Side-chain chemistry of a nanobody against an AbiEii/AbiGii family nucleotidyl transferase

A protein surface that mixes exposed hydrophobic groups with charges of both signs poses a difficult problem, because a binder must cover the former without stranding the latter away from water. The site considered here, on a nucleotidyl transferase of the AbiEii/AbiGii toxin family from Actinomycetes, is of this kind: a loop bearing tryptophan and proline lies among arginines and carboxylates. All structures and binding outcomes below are computed predictions, not measurements.

Target sequence: MARTRTPRQALGEHFAEKLHALTRDYGDWPNTRVKDLVDLVLLIENGLAPDGELVDVCRHVFTVRATHALPEEIPDLPPRWDIDYPTQAQGLTNVPADLSSALGFVRDFWQRTIACDHGGRERH

Starting nanobody: QVQLVESGGGLVQAGGSLRLSCAASGFDSDDAVGGWYRQAPGKEREFVAAIAWSGGITYYADSVKGRFTISRDNAKNTVYLQMNSLKPEDTAVYYCAVPVEDYSSPRGYSEYWGQGTQVTVSS

Modelled complex:
């Protein structure tokens, strides 16, 4: 079905869903969402803005899914992804080749995005 | 609707081999992962192996590394577990499991399970 939302809103929704899937606790099943990190990098590079609209979209998605809180910081990822991530990034020219660089890129973007949420009003 | 059909269980002597199959239908996410759990009598269900539908990244419990190999045939939407060098402690009901991204559901994904197939390893 065609969406009623703009292309920019679609990018924000994809980001929010990938962020949710990446940061979810899968219980005794391993976190296999290595490709979601690649996709987050690509979404950012495809023009997603770190703004209050994105924060609102992410908050909405995490509220609807109700599995865990919207993270203030993206957590450390499984150590074996040092091996698994380069395999998924292979052949992509605009994607960092190593896990540490990709995670840092997405973390920096997320920190800038979260900073747009009420400008630090969390402390009153 | 997601459906899982398991096959390949049976009785085998220690040191032998079996190949389990899990044919899946009713989903179209290339972010899906397929895999296997097992449950021995009186024990909790434990993770065995998993493989991503796309990309082919594999995951194994330490107890089966080097003996079991998980693979997939995307044309048939089927996941295979090749079990070699079987031991009596591998005796269990083996369950196919497919956690699927499902953004129409409140949780954002759904877990689907087969009915289980018995593997019995005798000395």
């Amino acid at each position: 079905m065609a969406r009623t939302r703009t292309p920019r809103q679609a990018l924000g929704e994809h980001f929010a869903e990938k962020l949710h899937a990446l940061t979810r606790d899968y219980g005794d099943w391993p976190n296999t969402r290595v490709k979601d990190l690649v996709d987050l990098v690509l979404l950012i590079e495809n023009g997603l803005a770190p703004d209050g609209e994105l924060v609102d979209v992410c908050r909405h998605v995490f509220t609807v899914r109700a599995t865990h809180a919207l993270p203030e910081e993206i957590p450390d990822l499984p150590p074996r992804w040092d091996i698994d991530y380069p395999t998924q990034a292979q052949g992509l020219t605009n994607v960092p080749a190593d896990l540490s660089s990709a995670l840092g890129f997405v973390r920096d973007f997320w920190q800038r995005t979260i900073a747009c949420d009420h400008g630090g009003r969390e402390r009153h | 609707q997601v459906q899982l059909v398991e096959s390949g269980g049976g009785l085998v002597q220690a040191g032998g081999s079996l190949r389990l199959s899990c044919a899946a239908s009713g989903f179209d996410s290339d972010d899906a992962v397929g895999g296997w759990y097992r449950q021995a009598p009186g024990k909790e269900r434990e993770f065995v192996a998993a493989i991503a539908w796309s990309g082919g990244i594999t995951y194994y419990a330490d107890s089966v590394k080097g003996r079991f190999t998980i693979s997939r045939d995307n044309a048939k939407n089927t996941v295979y577990l090749q079990m070699n060098s079987l031991k009596p402690e591998d005796t269990a009901v083996y369950y196919c499991a497919v956690p699927v991204e499902d953004y129409s559901s409140p949780r954002g994904y759904s877990e689907y399970w087969g009915q289980g197939t018995q593997v019995t390893v005798s000395s």

Residues are numbered sequentially along each chain, without an antibody numbering scheme. In the starting model, the binder's V33, Y37, F47, A50, A97 and P99 gather around the target's W29. The binder's CDR2 meets target residues R80, D84 and Q88, while CDR3 reaches E17, R24, Y26, R33 and R65. Each variant is made from, and compared with, the best design so far, called the working design.

The first variant combines Y59I in CDR2 with A97I and Y103R in CDR3, and the change seems to hurt predicted binding. In the working design, the binder's Y59 rests against the target's P30, T32 and R80, its A97 against W29, and its Y103 against E17, with a backbone hydrogen bond to R65. The variant cannot be placed reliably on the target, so its contacts are unknown. A lost aromatic face, crowding at W29 and added positive charge are all possible causes.

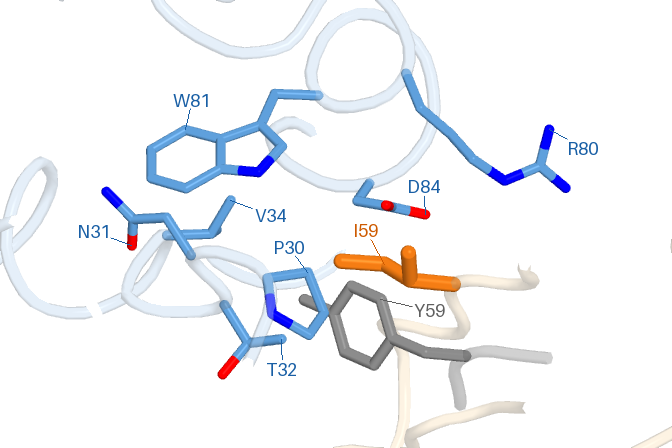
Y59I near the target's P30, T32 and R80, with the old side chain gray, the new one orange and target residues blue. These views use one predicted model apiece and draw its polar contacts as dashes; the description keeps to bonds found in a majority of the models.

Relative to the working design, S54A in CDR2 makes the nanobody an about equivalent binder in the prediction. Neither serine nor alanine keeps a steady contact with the target, so the hydroxyl appears dispensable. The edit is not kept.

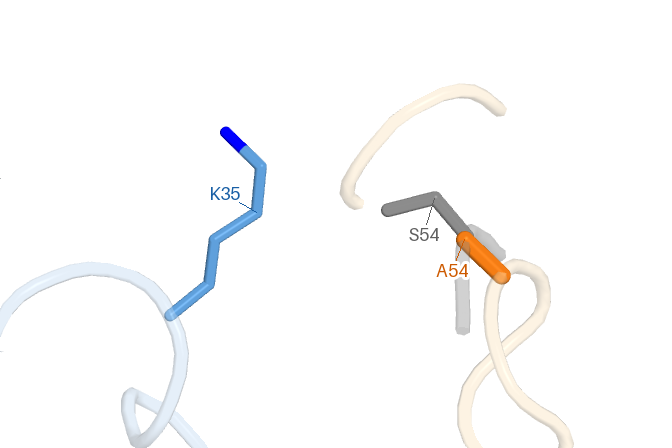
S54A with the target's K35.

What P99A, Y103H and G108D in CDR3 together produce is weaker predicted binding. The binder's P99 ordinarily lies against the target's W29 and its Y103 against E17, while G108 grazes R65. No dependable pose emerges for the variant. Replacing proline and glycine changes the conformations open to a loop, which might matter here, but no edit can be singled out.

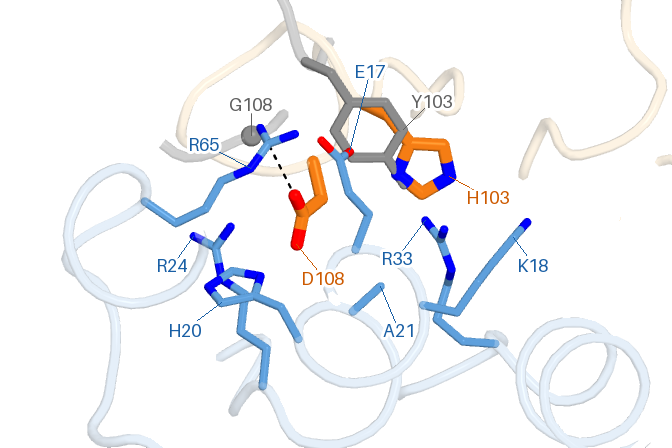
Y103H and G108D among the target's E17, R24, R33 and R65.

G35S in CDR1, together with S105R in CDR3, weakens computed binding. The binder's G35 sits at the edge of the target's W29, and its S105 forms a backbone hydrogen bond with R65. The new complex is too uncertain to read. Serine may crowd the tryptophan, or the added arginine may be repelled by R65, and the starting sequence remains the working design.

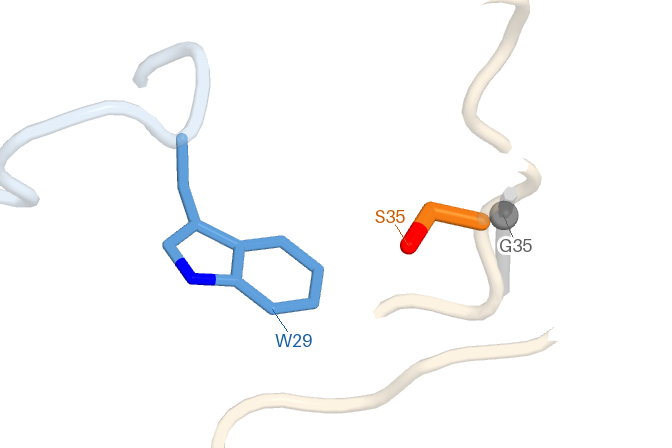
G35S beside the target's W29.

Against the target, R107E in CDR3 makes for a better predicted binder. The original arginine makes a backbone hydrogen bond to the target's R24, but also holds a positive charge close to it. Glutamate keeps the bond, turns the repulsion into a salt bridge and adds contact with the target's T67. This variant becomes the working design.

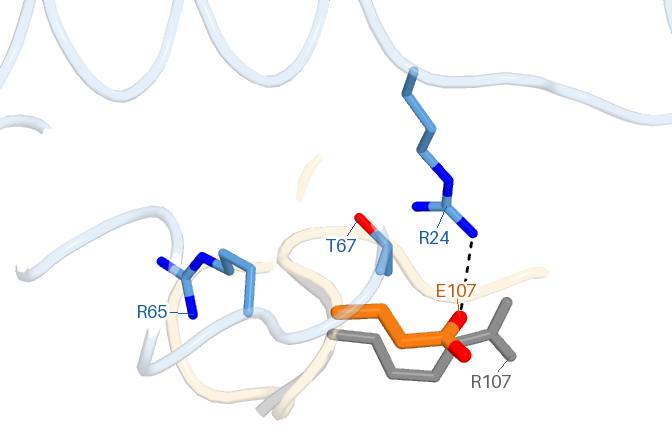
R107E with the target's R24, R65 and T67.

The E107S change at the same position seems to do little to predicted binding. Serine gives up the salt bridge and the contact with the target's T67, retaining only the backbone bond to R24. Since this costs so little, the earlier gain probably comes more from removing arginine than from forming an ion pair, which is often worth little when exposed to water. The working design keeps E107.

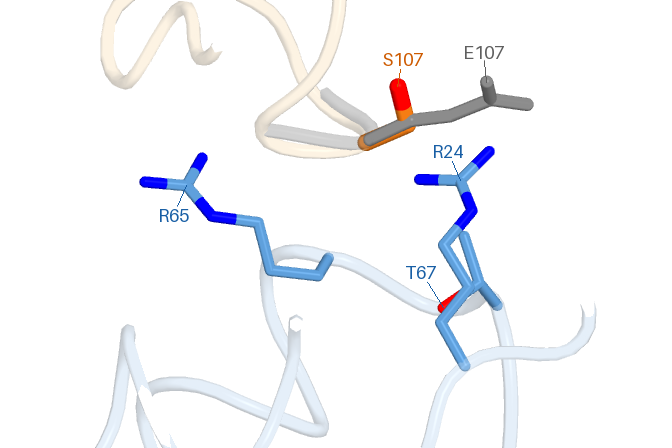
E107S with the target's R24, R65 and T67.

Relative to the working design, P99E with Y103F makes the nanobody a far poorer binder in the model. One edit puts a carboxylate where proline lies against the target's W29, and the other removes the hydroxyl from the ring beside its E17. With no trustworthy structure for the variant, the cost cannot be divided between them, and both are discarded.

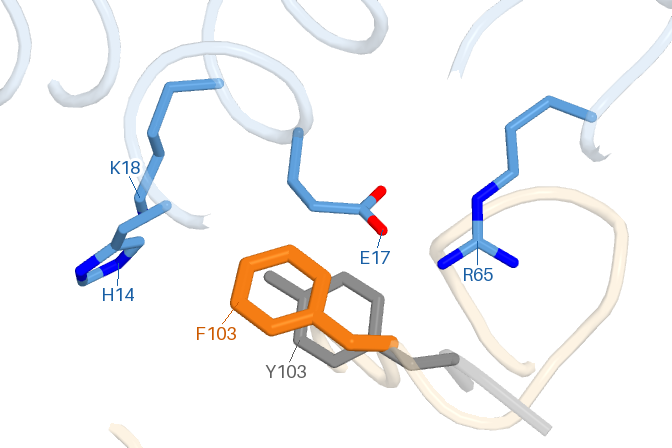
Y103F near the target's E17, K18 and R65.

What Y103N alone produces is essentially unaltered predicted binding. Tyrosine lies against the target's E17 and bonds to R65 through the backbone, whereas asparagine stays against E17 and hydrogen-bonds to both. An aromatic ring is thus apparently not required, and a small amide can serve between these opposite charges. Y103 is retained.

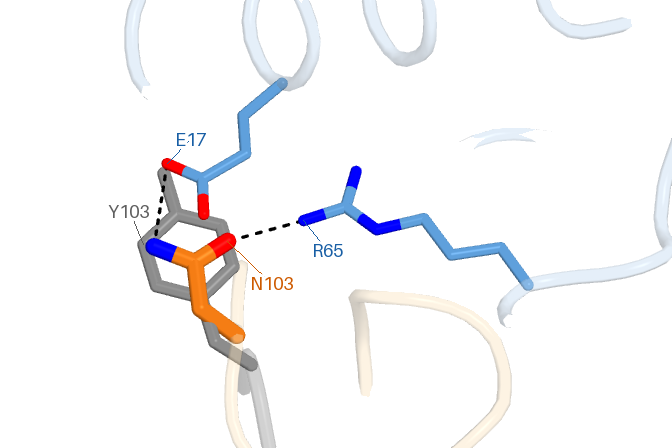
Y103N with the target's E17 and R65.

E101Y with G108W, both in CDR3, has little effect on computed binding, although the contacts change considerably. The binder's E101 forms salt bridges with the target's K18 and R33 while lying close to the like charge of D36; tyrosine instead rests against Y26 and R33. Where glycine only brushes the target's R65, tryptophan spreads across H20, A21, R24 and R65. The binder's Y103 gains hydrogen bonds to the target's R33 and D36, but its E107 loses hold of R24 and T67. Gains and losses plausibly cancel, and neither edit is kept.

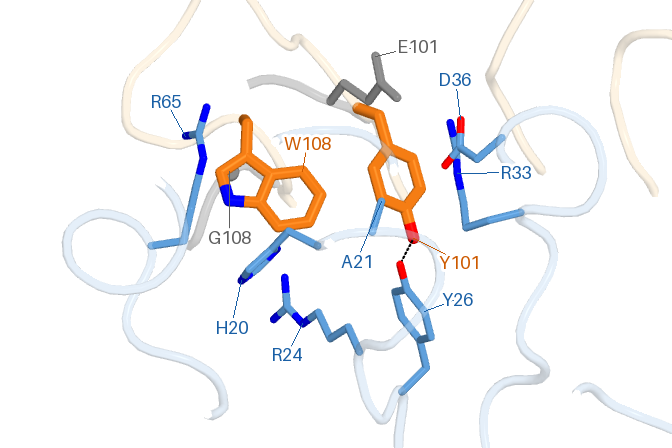
E101Y and G108W among the target's H20, R24, Y26, R33 and R65.

Against the target, I57Y in CDR2 makes for a far worse predicted binder. Isoleucine fits against the target's D84 and Q88 on a helix, and with tyrosine the model finds no settled arrangement. This single edit suggests that the space suits a compact, branched side chain and cannot accommodate a long, rigid ring. I57 stays.

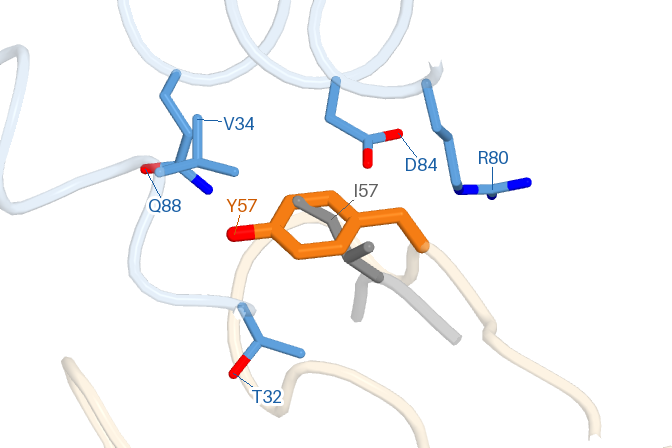
I57Y near the target's R80, D84 and Q88.

The combined G55N, E101D and E107S change seems to help predicted binding greatly. In CDR2, G55 scarcely reaches the target's Q88, whereas asparagine lies against it and forms a hydrogen bond, as two amides readily do. In CDR3, the shorter D101 keeps the salt bridge to the target's R33, while both the pairing with K18 and the unfavorable approach to D36 disappear. S107 again keeps only the backbone bond to the target's R24, and the binder's P106 gains a backbone bond to R65. Because E107S alone is about neutral, the gain probably involves G55N, E101D or the combination. All three edits enter the working design.

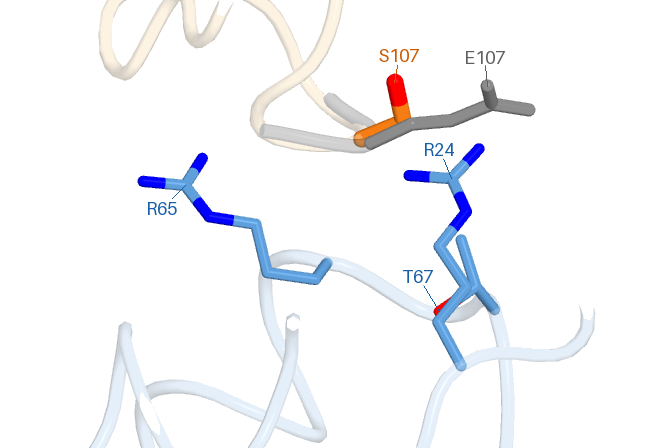
E107S with the target's R24, R65 and T67.

Relative to this working design, S54W, T58S and D101G make the nanobody a far poorer predicted binder. Before the edits, the binder's S54 is marginally in touch with the target's K35, its T58 makes a backbone hydrogen bond to R80, and its D101 pairs with R33. The variant's placement is unreliable. Added bulk in CDR2 and the missing carboxylate in CDR3 are both reasonable suspects, but their effects are not separated.

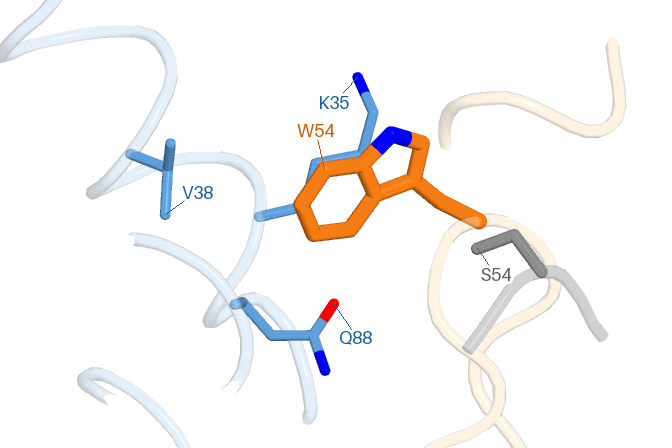
S54W near the target's K35, V38 and Q88.

What D101N produces is weaker predicted binding. Asparagine has nearly the shape of aspartate without its charge, and the salt bridge gives way to glancing contacts with the target's A21, Y26, R33 and D36. The binder's D31 pairs with the target's R33 instead, and its F47 loses a backbone bond to D28. The charge at position 101 therefore appears useful, although the earlier E101Y and G108W variant suggests that other contacts can make up for its absence. D101 is retained.

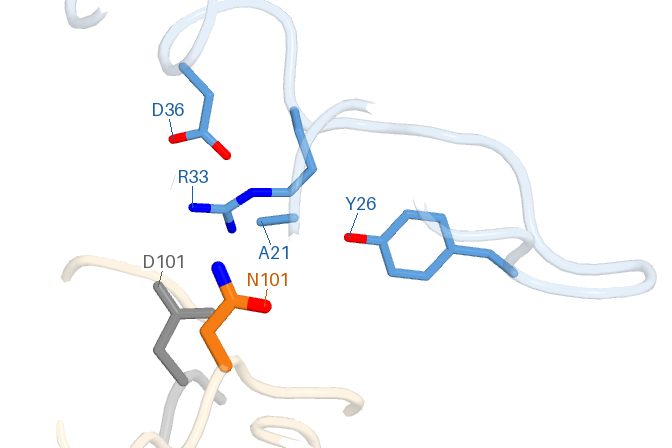
D101N among the target's A21, Y26, R33 and D36.

V33D with G34A, both in CDR1, improves computed binding. The binder's valine makes only nonpolar contact with the target's W29 and T32; aspartate stays against both and also hydrogen-bonds to them. Alanine, like the glycine before it, only skims W29, and the binder's F47 loses its backbone bond to the target's D28. The new hydrogen bonds are an attractive explanation, since tryptophan and threonine both offer donors, but alanine may also contribute by stiffening the backbone. Both edits are carried forward.

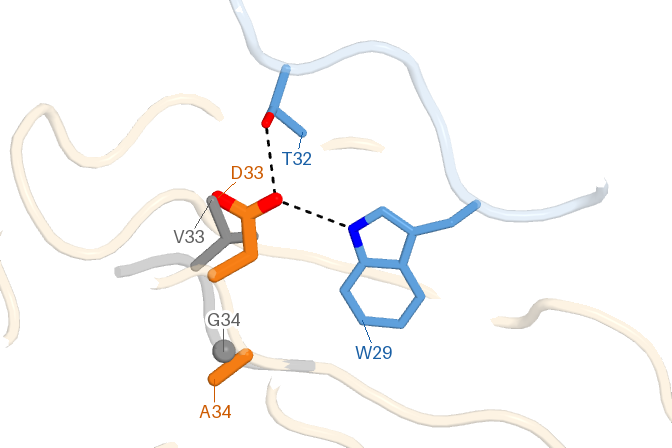
V33D and G34A beside the target's W29 and T32.

Against the target, S54E makes for an essentially unchanged binder in the prediction. Serine has no persistent contact, and glutamate only just reaches the target's K35, without a salt bridge. A complementary charge apparently gains little at this margin of the interface, and the edit is not kept.

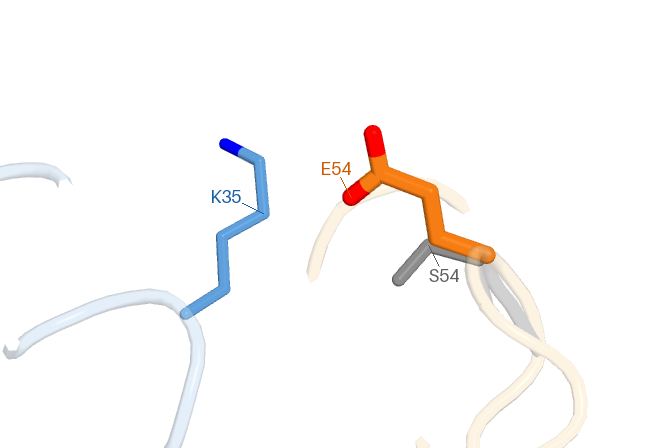
S54E with the target's K35.

The paired S54E and P99R change seems to do almost nothing to predicted binding. E54 again grazes the target's K35, and arginine takes over the proline's contact with W29. The binder's Y37 gains contact and a hydrogen bond with the target's D28, and its F47 recovers the backbone bond to that residue. As S54E alone is neutral, proline seems not to be essential at position 99, perhaps because arginine can also lie along an indole ring. The working design stands.

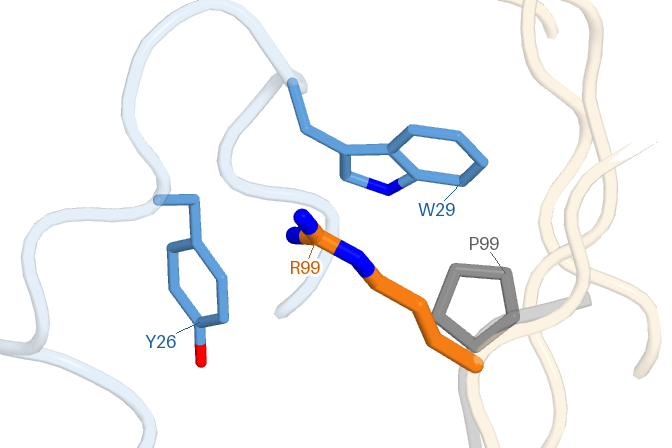
P99R near the target's Y26 and W29.

The best design overall differs from the start by V33D, G34A, G55N, E101D and R107S. It has a confidently modelled interface and is predicted to bind far better than the starting nanobody.

Final nanobody: QVQLVESGGGLVQAGGSLRLSCAASGFDSDDADAGWYRQAPGKEREFVAAIAWSNGITYYADSVKGRFTISRDNAKNTVYLQMNSLKPEDTAVYYCAVPVDDYSSPSGYSEYWGQGTQVTVSS

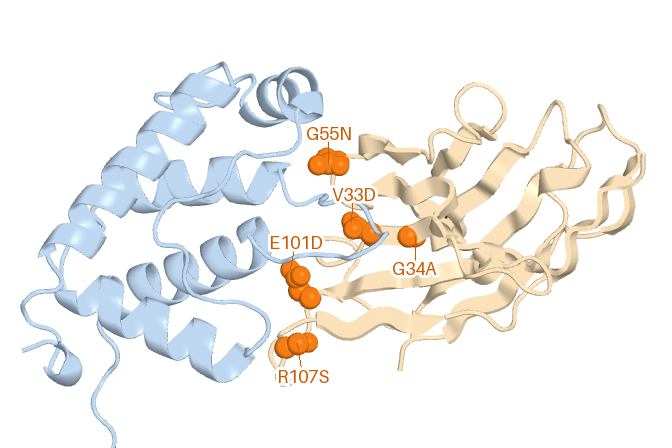
The whole final complex, with the target pale blue, the binder pale orange and the side chains that differ from the start as orange spheres.

The predictions favor a binder that encloses the target's W29 and P30, here through Y37, F47, A50, Y59, A97 and P99, with arginine an acceptable substitute at 99. At the rim of this patch they favor a hydrogen-bond acceptor, D33, tested only together with A34. Facing the target's D84 and Q88, they favor compact isoleucine at binder position 57, and an amide at 55 belongs to the most successful combination. In CDR3 they favor aspartate at 101 to meet the target's R33, tyrosine or asparagine at 103 beside E17, and serine or glutamate at 107, with backbone bonds holding the loop to R24 and R65. Binder position 54 offers little with alanine or glutamate. The edits to avoid, on these predictions, are arginine at 107 beside the target's R24, tyrosine at 57, and neutralizing D101 without compensating contacts.